Design review of an antibody Fv against a DUF2797 domain-containing protein

Target, a DUF2797 domain-containing protein from Bacillales: MLQCPNCRGKDIGKIGSQQYYCWNCFIELSISDNNELAVHQIEADGSLSSLNDLFTDDERRIQW

Starting Fv: VH: EVQLVQSGAEVKKPGSSVKVSCKASGGTFLSYFISWVRQAPGQGLEWMGGIAPVIGIPNYAQKFQGRVTITADESTSTAYMELSSLRSEDTAVYYCARRSLTNNDEPPSWGQGTLVTVSS VL: NFMLTQPHSVSESPGKTVTISCTRSSGSIGDYDVYWYQQRPGSAPTTVIYRNNQRPSGVPDRFSGSIDSSSNSASLTISGLKTEDEADYYCQSSDSHFEEYVFGGGTKLTVL

Predicted structure:
């Protein structure tokens, strides 16, 4: 089960083919081919800001 | 306040396709997740899929995978749903709905609905 | 995938209180936000509760939402029933494991 790397919450919704959203934190989570999360904040103007540098490599790794 | 205004009713023949539009007025189009939901006569609500325009890659319900195409056009603030290979059981009202991706105090909102009638 | 089960219909007299249940078949109801929609005949749905228990501006405070982990259900409660509350009511929730957004089957509320 996918959990938010920021809040550990489970209220994660799919918003694209390999894109998810934390409805608690308002962050976007993209799954790469190597099971790694790319994390973005969707800004009020609709732009994307990468948050990858706020998380460790382990926090961004999906455990199966 | 953002309104979702959908295209008008359509009458289609079996085997054809329909494309329904959902124009958002007000607000920032890229900051929403837009869903498509249908309701057959006398039936409940059924989620078909959705798109976050900022991502541009749709998510489809498994039941509709292969027949539905969902797109978004930022320049016109319009989302589209196209359903192909229409059958009589596709007769329904088709709604767009949106949820904010930036404001958790904004409730979901709904378009007025588009009746699609598939006559045999 | 999971299911959200609602009673097919409920009825109650004006001025009384009704509760509409929404029971989740798998996964925990408390892990995913629940939304409630009102649909009057011939009209589009409108949101009456979002994020479990939040009320949109313009929705009367006699509408409330709650979560009950012990029965794995959400509830919409409408107190002080009025005839304009006659409508179909749908719950909705999600689950990242199933990757879809699911509606309950809907409940017809009759105010007698």
């Amino acid at each position: 089960m996918l959990q938010c790397p920021n809040c550990r919450g489970k209220d994660i919704g799919k918003i694209g083919s390999q894109q998810y959203y934390c409805w608690n934190c308002f962050i976007e989570l993209s799954i790469s081919d190597n099971n790694e999360l790319a994390v973005h904040q969707i800004e009020a103007d609709g732009s994307l800001s990468s948050l990858n540098d706020l998380f460790t490599d382990d926090e961004r790794r999906i455990q199966w | 306040e953002v309104q979702l205004v959908q295209s008008g009713a359509e009458v289609k023949k079996p085997g054809s396709s329909v494309k329904v539009s959902c124009k958002a007025s007000g607000g920032t189009f890229l900051s929403y997740f837009i869903s498509w939901v249908r309701q057959a006569p006398g039936q409940g609500l059924e989620w078909m899929g959705g798109i976050a325009p900022v991502i541009g890659i749709p998510n489809y319900a498994q039941k509709f995978q292969g027949r539905v195409t969902i797109t978004a056009d930022e320049s016109t603030s319009t989302a589209y749903m196209e359903l192909s290979s229409l059958r009589s059981e596709d007769t329904a009202v088709y709604y767009c709905a949106r949820r904010s991706l930036t404001n958790n105090d904004e409730p979901p909102s709904w378009g007025q609905g588009t009746l699609v009638t598939v006559s045999s | 995938n999971f299911m959200l089960t609602q009673p097919h219909s409920v009825s109650e007299s004006p001025g009384k209180t009704v509760t509409i249940s929404c029971t989740r078949s798998s996964g925990s109801i408390g892990d995913y936000d629940v939304y409630w929609y009102q649909q009057r005949p011939g009209s589009a749905p409108t949101t009456v509760i979002y994020r479990n228990n939040q009320r949109p501006s313009g929705v009367p405070d006699r509408f409330s939402g709650s979560i009950d982990s012990s029965s794995n259900s959400a509830s919409l409660t409408i107190s002080g029933l009025k005839t304009e509350d006659e409508a179909d009511y749908y719950c909705q929730s999600s689950d990242s494991h199933f990757e879809e957004y699911v509606f309950g089957g809907g409940t017809k509320l009759t105010v007698l």

The site centered on the target's strands, where Ile12, Ile15, Tyr21, Phe26, Ile42 and Leu48 offered nonpolar surface alongside Lys14, Gln19 and Glu28. Loops added Lys10, Asp11, Ser17, Trp23 and Asn24. The light chain mainly met the stretch from Lys10 to Lys14, and the heavy chain covered most of the rest.

Binder residues carry H: for the heavy chain or L: for the light chain, and target residues have no prefix. Numbering runs sequentially along each chain. Every structure here was predicted, and every binding outcome was inferred from those predictions rather than measured.

Trial 1 made H:Asn59→His and H:Leu101→Glu in the starting binder, and predicted binding went down. H:Asn59 had hydrogen-bonded to the Lys14 backbone, while H:Leu101 had lain against Tyr21, Trp23 and Ile42. The variant could not be placed reliably, so its contacts were unknown. A carboxylate in that nonpolar patch was a plausible cost, though the histidine may also have contributed.

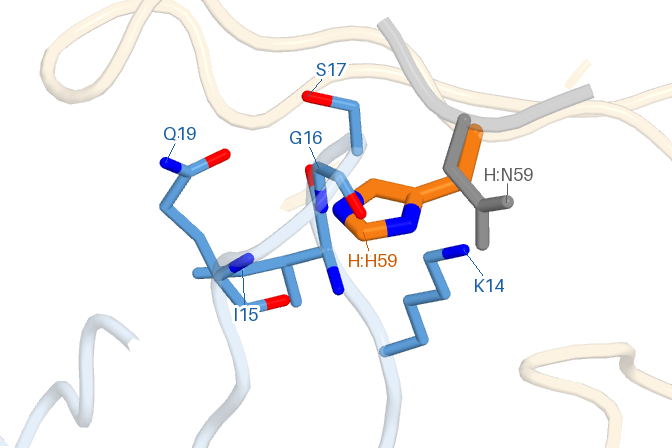
H:Asn59→His near Lys14 and Gly16, with the variant laid onto the earlier pose, the old side chain in gray, the new one in orange and target residues in blue. The close-ups each come from a single predicted structure, whose polar contacts are dashed; the text goes by what most predictions agree on, which may be fewer bonds.

In trial 2, swapping in H:Ile55→Tyr and L:His97→Ile left a binder predicted to be about as good as the start, which was retained. Tyrosine kept the isoleucine's contacts with Gln19 and Glu28, reached Ile15 and Leu48, and hydrogen-bonded to Glu28. Neither residue at L:97 engaged the target steadily. The larger ring evidently fitted, but its added contacts brought no clear advantage.

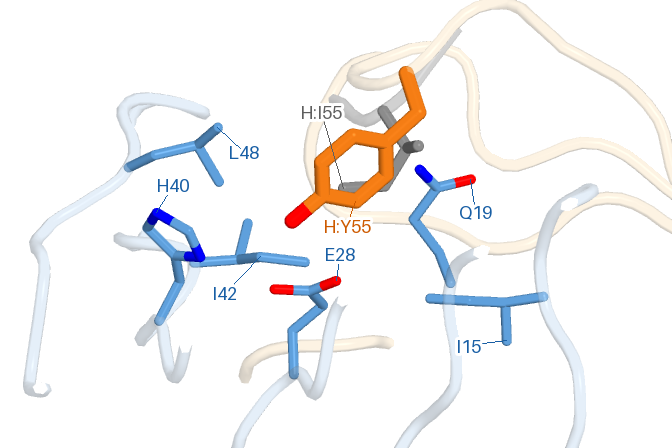
H:Ile55→Tyr with Ile15, Gln19, Glu28 and Leu48.

The trial 3 variant carried H:Asn103→Phe and L:Asp31→Trp, and its computed affinity stayed roughly level, so neither was kept. Phenylalanine settled against Phe26, which the asparagine had only grazed, but H:Asn104 lost its own contact there. Tryptophan still touched Lys10 while giving up the aspartate's salt bridge to it and the backbone hydrogen bond with Asp11. Gains and losses may have canceled.

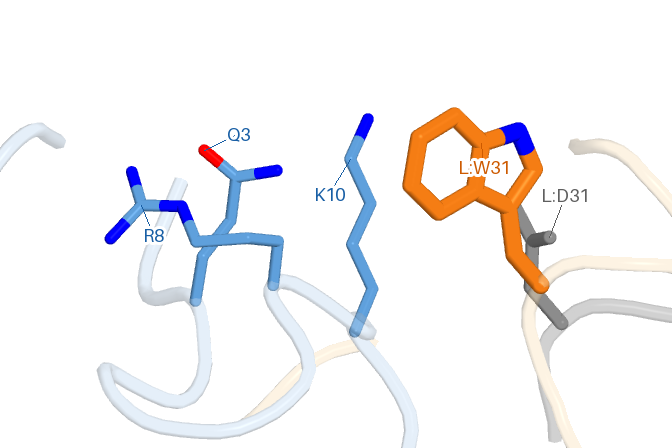
L:Asp31→Trp with Gln3, Arg8 and Lys10.

With H:Ile55→Arg, L:Ser96→Arg and L:Glu99→Asp in trial 4, predicted binding weakened relative to the start. H:Ile55 had rested on Gln19 and Glu28, L:Ser96 had paired backbones with Ile12, and L:Glu99 had formed a salt bridge with Lys14. No dependable structure of the complex emerged. The arginines may have been hard to accommodate, or the shorter acid poorly placed.

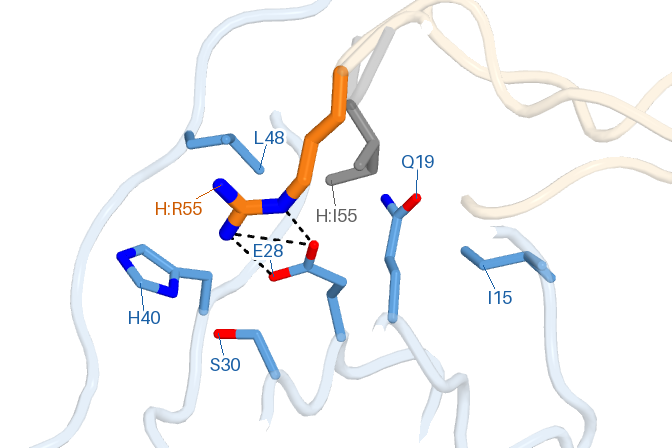
H:Ile55→Arg with Ile15, Gln19, Glu28 and Leu48.

In trial 5, L:Asp33→His and L:Phe98→Asn produced far tighter predicted binding than the start. L:Asp33, in CDR-L1, had held a negative charge close to Asp11. Histidine preserved the backbone hydrogen bond to that residue, added a side-chain bond, and touched Asn24. In CDR-L3, L:Phe98 had made no lasting contact, whereas asparagine hydrogen-bonded to the backbones of Leu2, Ile12 and Lys14 and lay against Ile12 and Tyr20. H:Phe33, L:Arg51 and L:Tyr101 also gained contacts with Trp23. Relief of charge repulsion and better backbone pairing were both likely contributors, though their shares could not be separated. This became the best design so far.

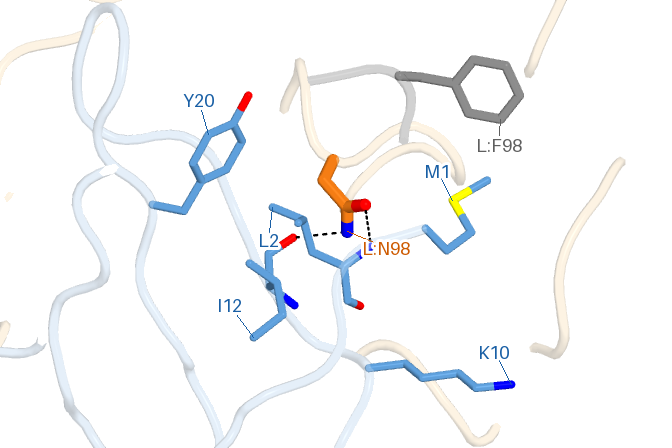
L:Phe98→Asn with Leu2, Ile12 and Tyr20, the old binder laid onto the new pose.

Trial 6 made H:Asn104→Phe, L:Ser96→Ile and L:Tyr101→Asp in that design, and predicted binding went down sharply. L:Tyr101 had covered Gly13, Lys14 and Trp23, hydrogen-bonding to Trp23 and the Lys14 backbone, while aspartate made no steady contact. H:104 stayed on Phe26, and L:96 lost only a marginal touch with Met1. Removal of the tyrosine therefore looked like the main cost.

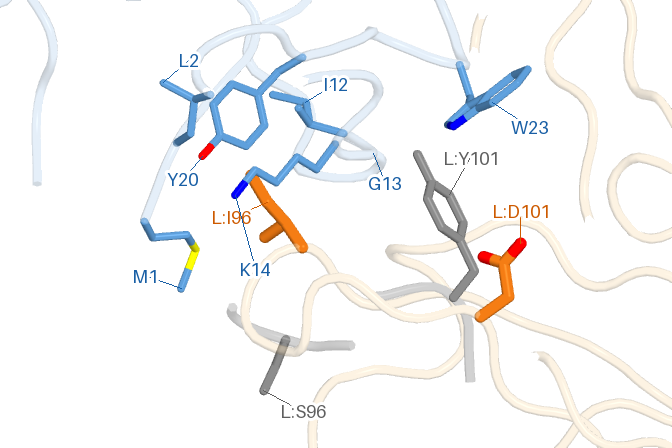
L:Tyr101→Asp and L:Ser96→Ile with Met1, Gly13, Lys14 and Trp23.

Swapping in H:Phe33→Tyr and L:Tyr101→Phe in trial 7 left a much weaker predicted binder. H:Tyr33 kept the contact with Ile15 but lost Trp23. L:Phe101 made none of the tyrosine's hydrogen bonds and only brushed Trp23. Adding a hydroxyl to one ring and removing it from the other looked conservative, yet together the mutations appeared to undo much of the hold on that tryptophan.

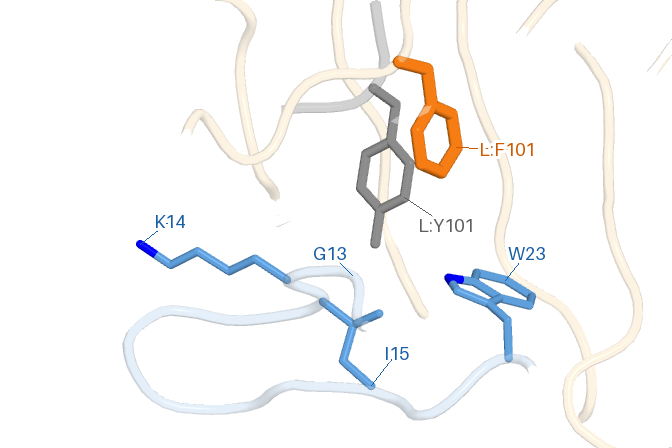
L:Tyr101→Phe with Gly13, Lys14, Ile15 and Trp23.

The trial 8 variant combined H:Val54→Leu, L:His33→Leu and L:Tyr101→Phe, and its expected affinity sank below that of the best design so far. H:Leu54 added Gly46 to the valine's contacts with Ile42 and Leu48. L:Leu33 kept the backbone bond to Asp11 and leaned on Trp23, but could not supply histidine's side-chain hydrogen bond. L:Phe101 rested on Trp23 without bonding to it or to Lys14. Extra nonpolar contact seemingly failed to replace the lost polar interactions.

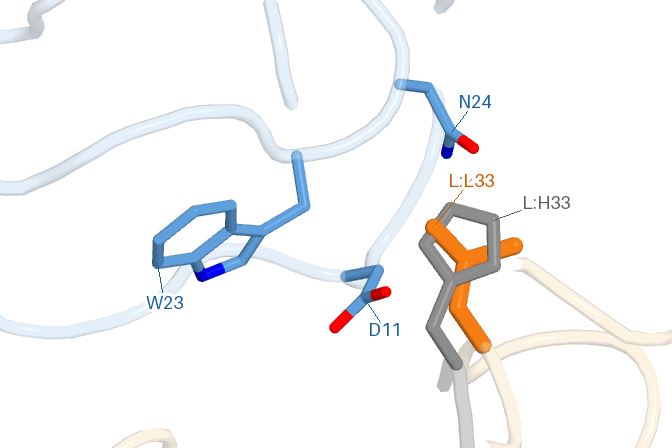
L:His33→Leu with Asp11, Trp23 and Asn24.

With H:Arg99→Leu and L:Tyr32→Lys in trial 9, modeled binding weakened greatly. The arginine had lain against Trp23 and the tyrosine against Lys10. The variant's position on the target was too uncertain to read new contacts. A lysine beside Lys10 could have been repelled, and leucine lacks the flat guanidinium group that can lie on an aromatic ring, but both explanations remained conjecture.

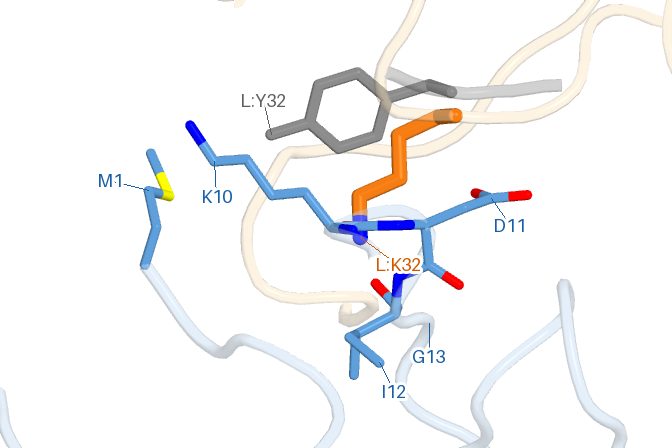
L:Tyr32→Lys near Lys10 and Asp11, with the variant laid onto the earlier pose.

In trial 10, H:Asn104→Leu, L:Asp31→Gln and L:Ser96→Leu produced far looser predicted binding than the best design so far. The leucines touched Phe26 and Met1, respectively. Glutamine remained against Lys10 but lost the salt bridge and the backbone bond with Asp11, while L:Asn98 released Leu2 and Tyr20. Those same L:Asp31 interactions had vanished in trial 3 without a net penalty, so the wider disturbance of CDR-L3 may have mattered too.

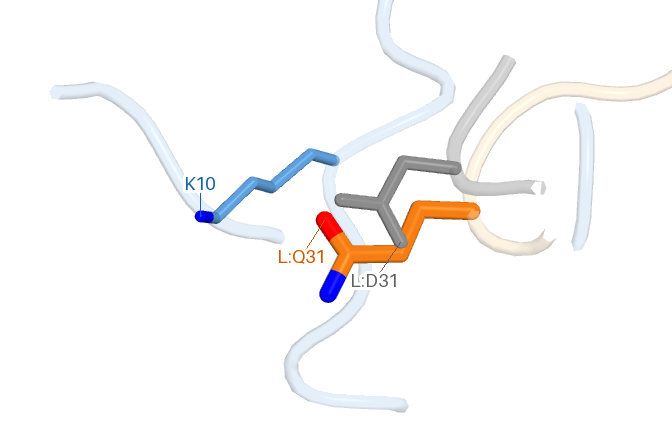
L:Asp31→Gln with Lys10.

Trial 11 made H:Ile55→Tyr and L:Tyr101→Phe, and predicted binding went down. H:Tyr55 again reached Ile15 and hydrogen-bonded to Glu28. L:Phe101 stayed against Trp23 but lost Gly13, Lys14 and the tyrosine's hydrogen bonds. Because H:Tyr55 had been tolerated in trial 2, albeit in another background, the missing hydroxyl at L:101 was the likelier cause.

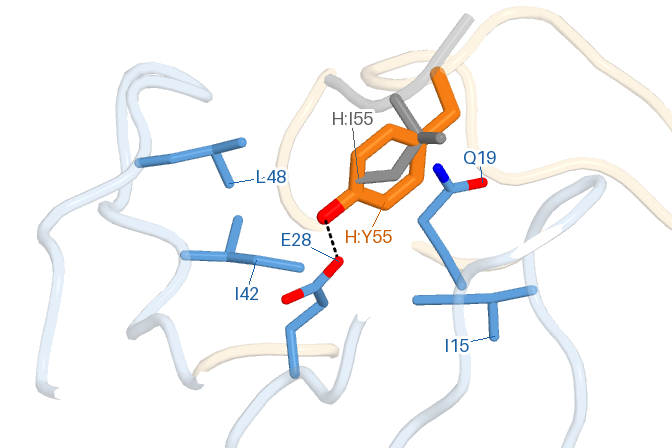
H:Ile55→Tyr with Ile15, Gln19 and Glu28.

After H:Phe33→Pro and H:Asn103→Met in trial 12, modeled binding moved steeply downward, leaving the trial 5 design in place. H:Phe33 had bridged Ile15 and Trp23, whereas H:Asn103 had scarcely reached Phe26. The prediction gave no trustworthy arrangement for the variant. Proline removed an aromatic ring and may have distorted CDR-H1, making it the more plausible source of the loss.

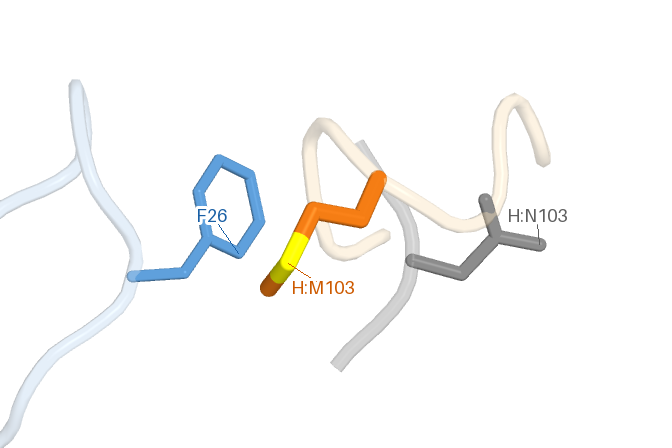
H:Asn103→Met near Phe26, with the variant laid onto the earlier pose.

Trial 13 made H:Ser31→Thr and H:Ile57→Thr, and predicted binding went up. H:Thr31 rested on Ala44, which serine had only skimmed. In CDR-H2, isoleucine had simply leaned on Ser17, while threonine hydrogen-bonded to its backbone and side chain and to Gln19. A small hydroxyl-bearing residue seemed better matched to this polar edge, although either mutation could have contributed. H:Thr28 lost its contacts with Ala44 and Asp45. Both mutations were carried forward.

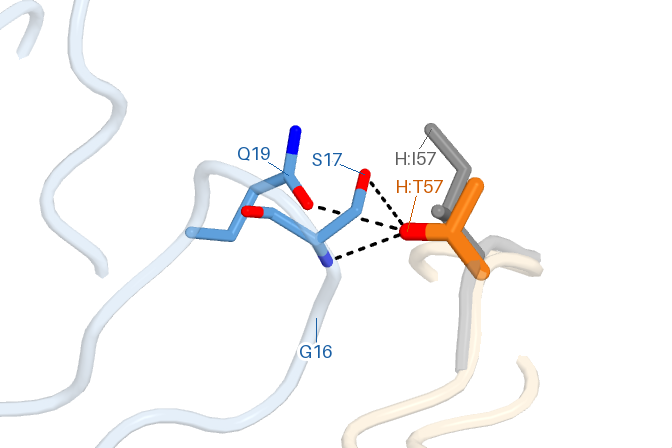
H:Ile57→Thr with Gly16, Ser17 and Gln19.

Swapping in H:Val54→His, H:Arg99→Trp and L:His33→Lys in trial 14 left a stronger predicted binder than the trial 13 design. H:His54 kept the valine's contact with Leu48, touched Ile42 and hydrogen-bonded to Glu28. H:Trp99 took the arginine's place against Trp23, offering a broad aromatic face. L:Lys33 retained hydrogen bonds to Asn24 and, through the backbone, Asp11, but lost histidine's side-chain bond to Asp11. Its positive charge may still have suited that acidic neighbor, although no salt bridge appeared. The three mutations were carried forward together, their individual effects unresolved.

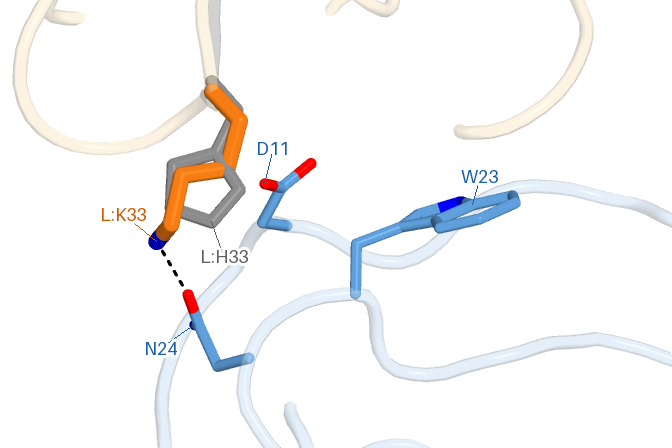
L:His33→Lys with Asp11, Trp23 and Asn24.

The trial 15 variant carried H:His54→Lys and L:Glu99→Asp, and its computed affinity stayed about level with the best design so far. Lysine kept Leu48 and exchanged the hydrogen bond to Glu28 for one to the Gly46 backbone. Aspartate lost the salt bridge with Lys14 but lay against it and hydrogen-bonded to Tyr20. These looked like roughly even trades, and neither was adopted.

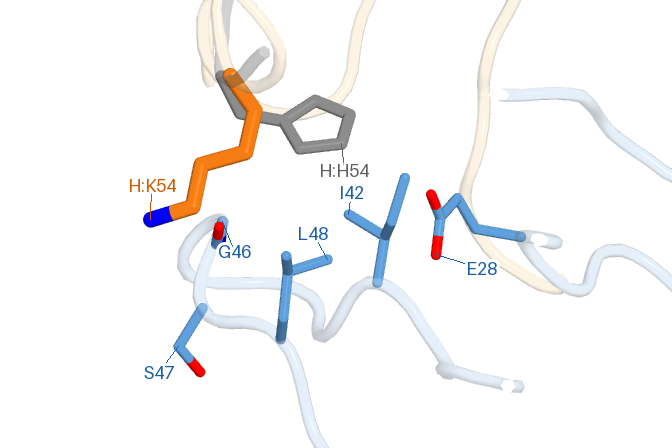
H:His54→Lys with Glu28, Ile42, Gly46 and Leu48.

With H:Thr31→Arg and H:Ala52→Trp in trial 16, predicted binding weakened. Arginine stayed on Ala44 and added a hydrogen bond to its backbone. Tryptophan extended beyond alanine's contact with Ile15 to reach Tyr21 and Trp23. However, H:Phe33 lost Ile15, H:His54 lost Leu48, and H:Ile55 lost Gln19. Despite some gains nearby, the large ring may have won its place by displacing useful neighbors.

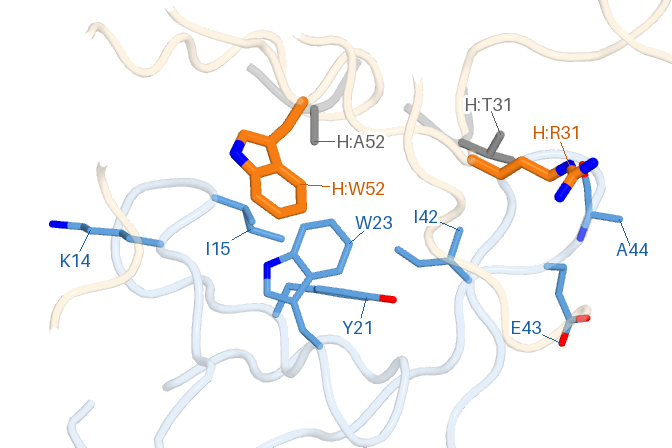
H:Thr31→Arg and H:Ala52→Trp with Ile15, Tyr21, Trp23 and Ala44.

The best design overall came from trial 14, with a confidently modeled interface and far better predicted binding than the start. It carried H:Ser31→Thr, H:Val54→His, H:Ile57→Thr, H:Arg99→Trp, L:Asp33→Lys and L:Phe98→Asn.

Final Fv: VH: EVQLVQSGAEVKKPGSSVKVSCKASGGTFLTYFISWVRQAPGQGLEWMGGIAPHIGTPNYAQKFQGRVTITADESTSTAYMELSSLRSEDTAVYYCARWSLTNNDEPPSWGQGTLVTVSS VL: NFMLTQPHSVSESPGKTVTISCTRSSGSIGDYKVYWYQQRPGSAPTTVIYRNNQRPSGVPDRFSGSIDSSSNSASLTISGLKTEDEADYYCQSSDSHNEEYVFGGGTKLTVL

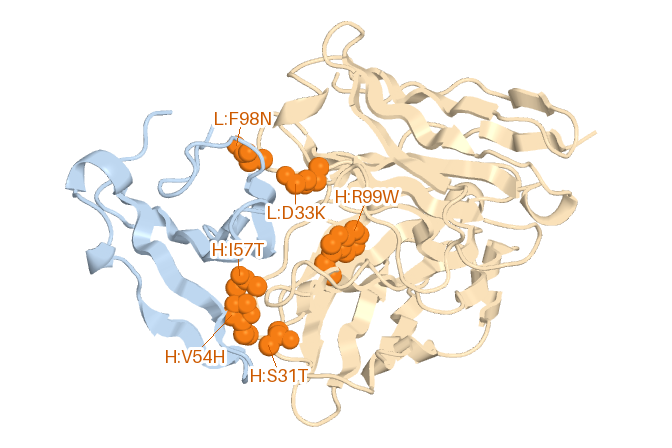
The final complex, with the target in pale blue, the binder in pale orange and side chains that differ from the start as orange spheres.

On the light chain, the predictions favored polar groups that could hydrogen-bond to the target's backbone from Ile12 to Lys14, particularly asparagine at L:98 and tyrosine at L:101. Every variant that replaced that tyrosine fared worse, even with phenylalanine. They also favored histidine or lysine at L:33 beside Asp11 and Asn24, with L:Asp31 and L:Tyr32 retained against Lys10. Since all mutations came in groups, these preferences for individual positions remained inferences.

On the heavy chain, the predictions favored nonpolar cover for Ile15, Tyr21, Trp23 and Ile42, supplied by H:Phe33, H:Trp99 and H:Leu101, with a small residue at H:52. Around that core they favored threonine at H:31 and H:57, and a residue at H:54 able both to touch Leu48 and to donate a hydrogen bond. H:55 accepted isoleucine or tyrosine. The choices to avoid, on this evidence, were an acid at L:33 or H:101, lysine at L:32, proline or tyrosine at H:33, a bulky ring at H:52, and loss of the hydroxyl at L:101.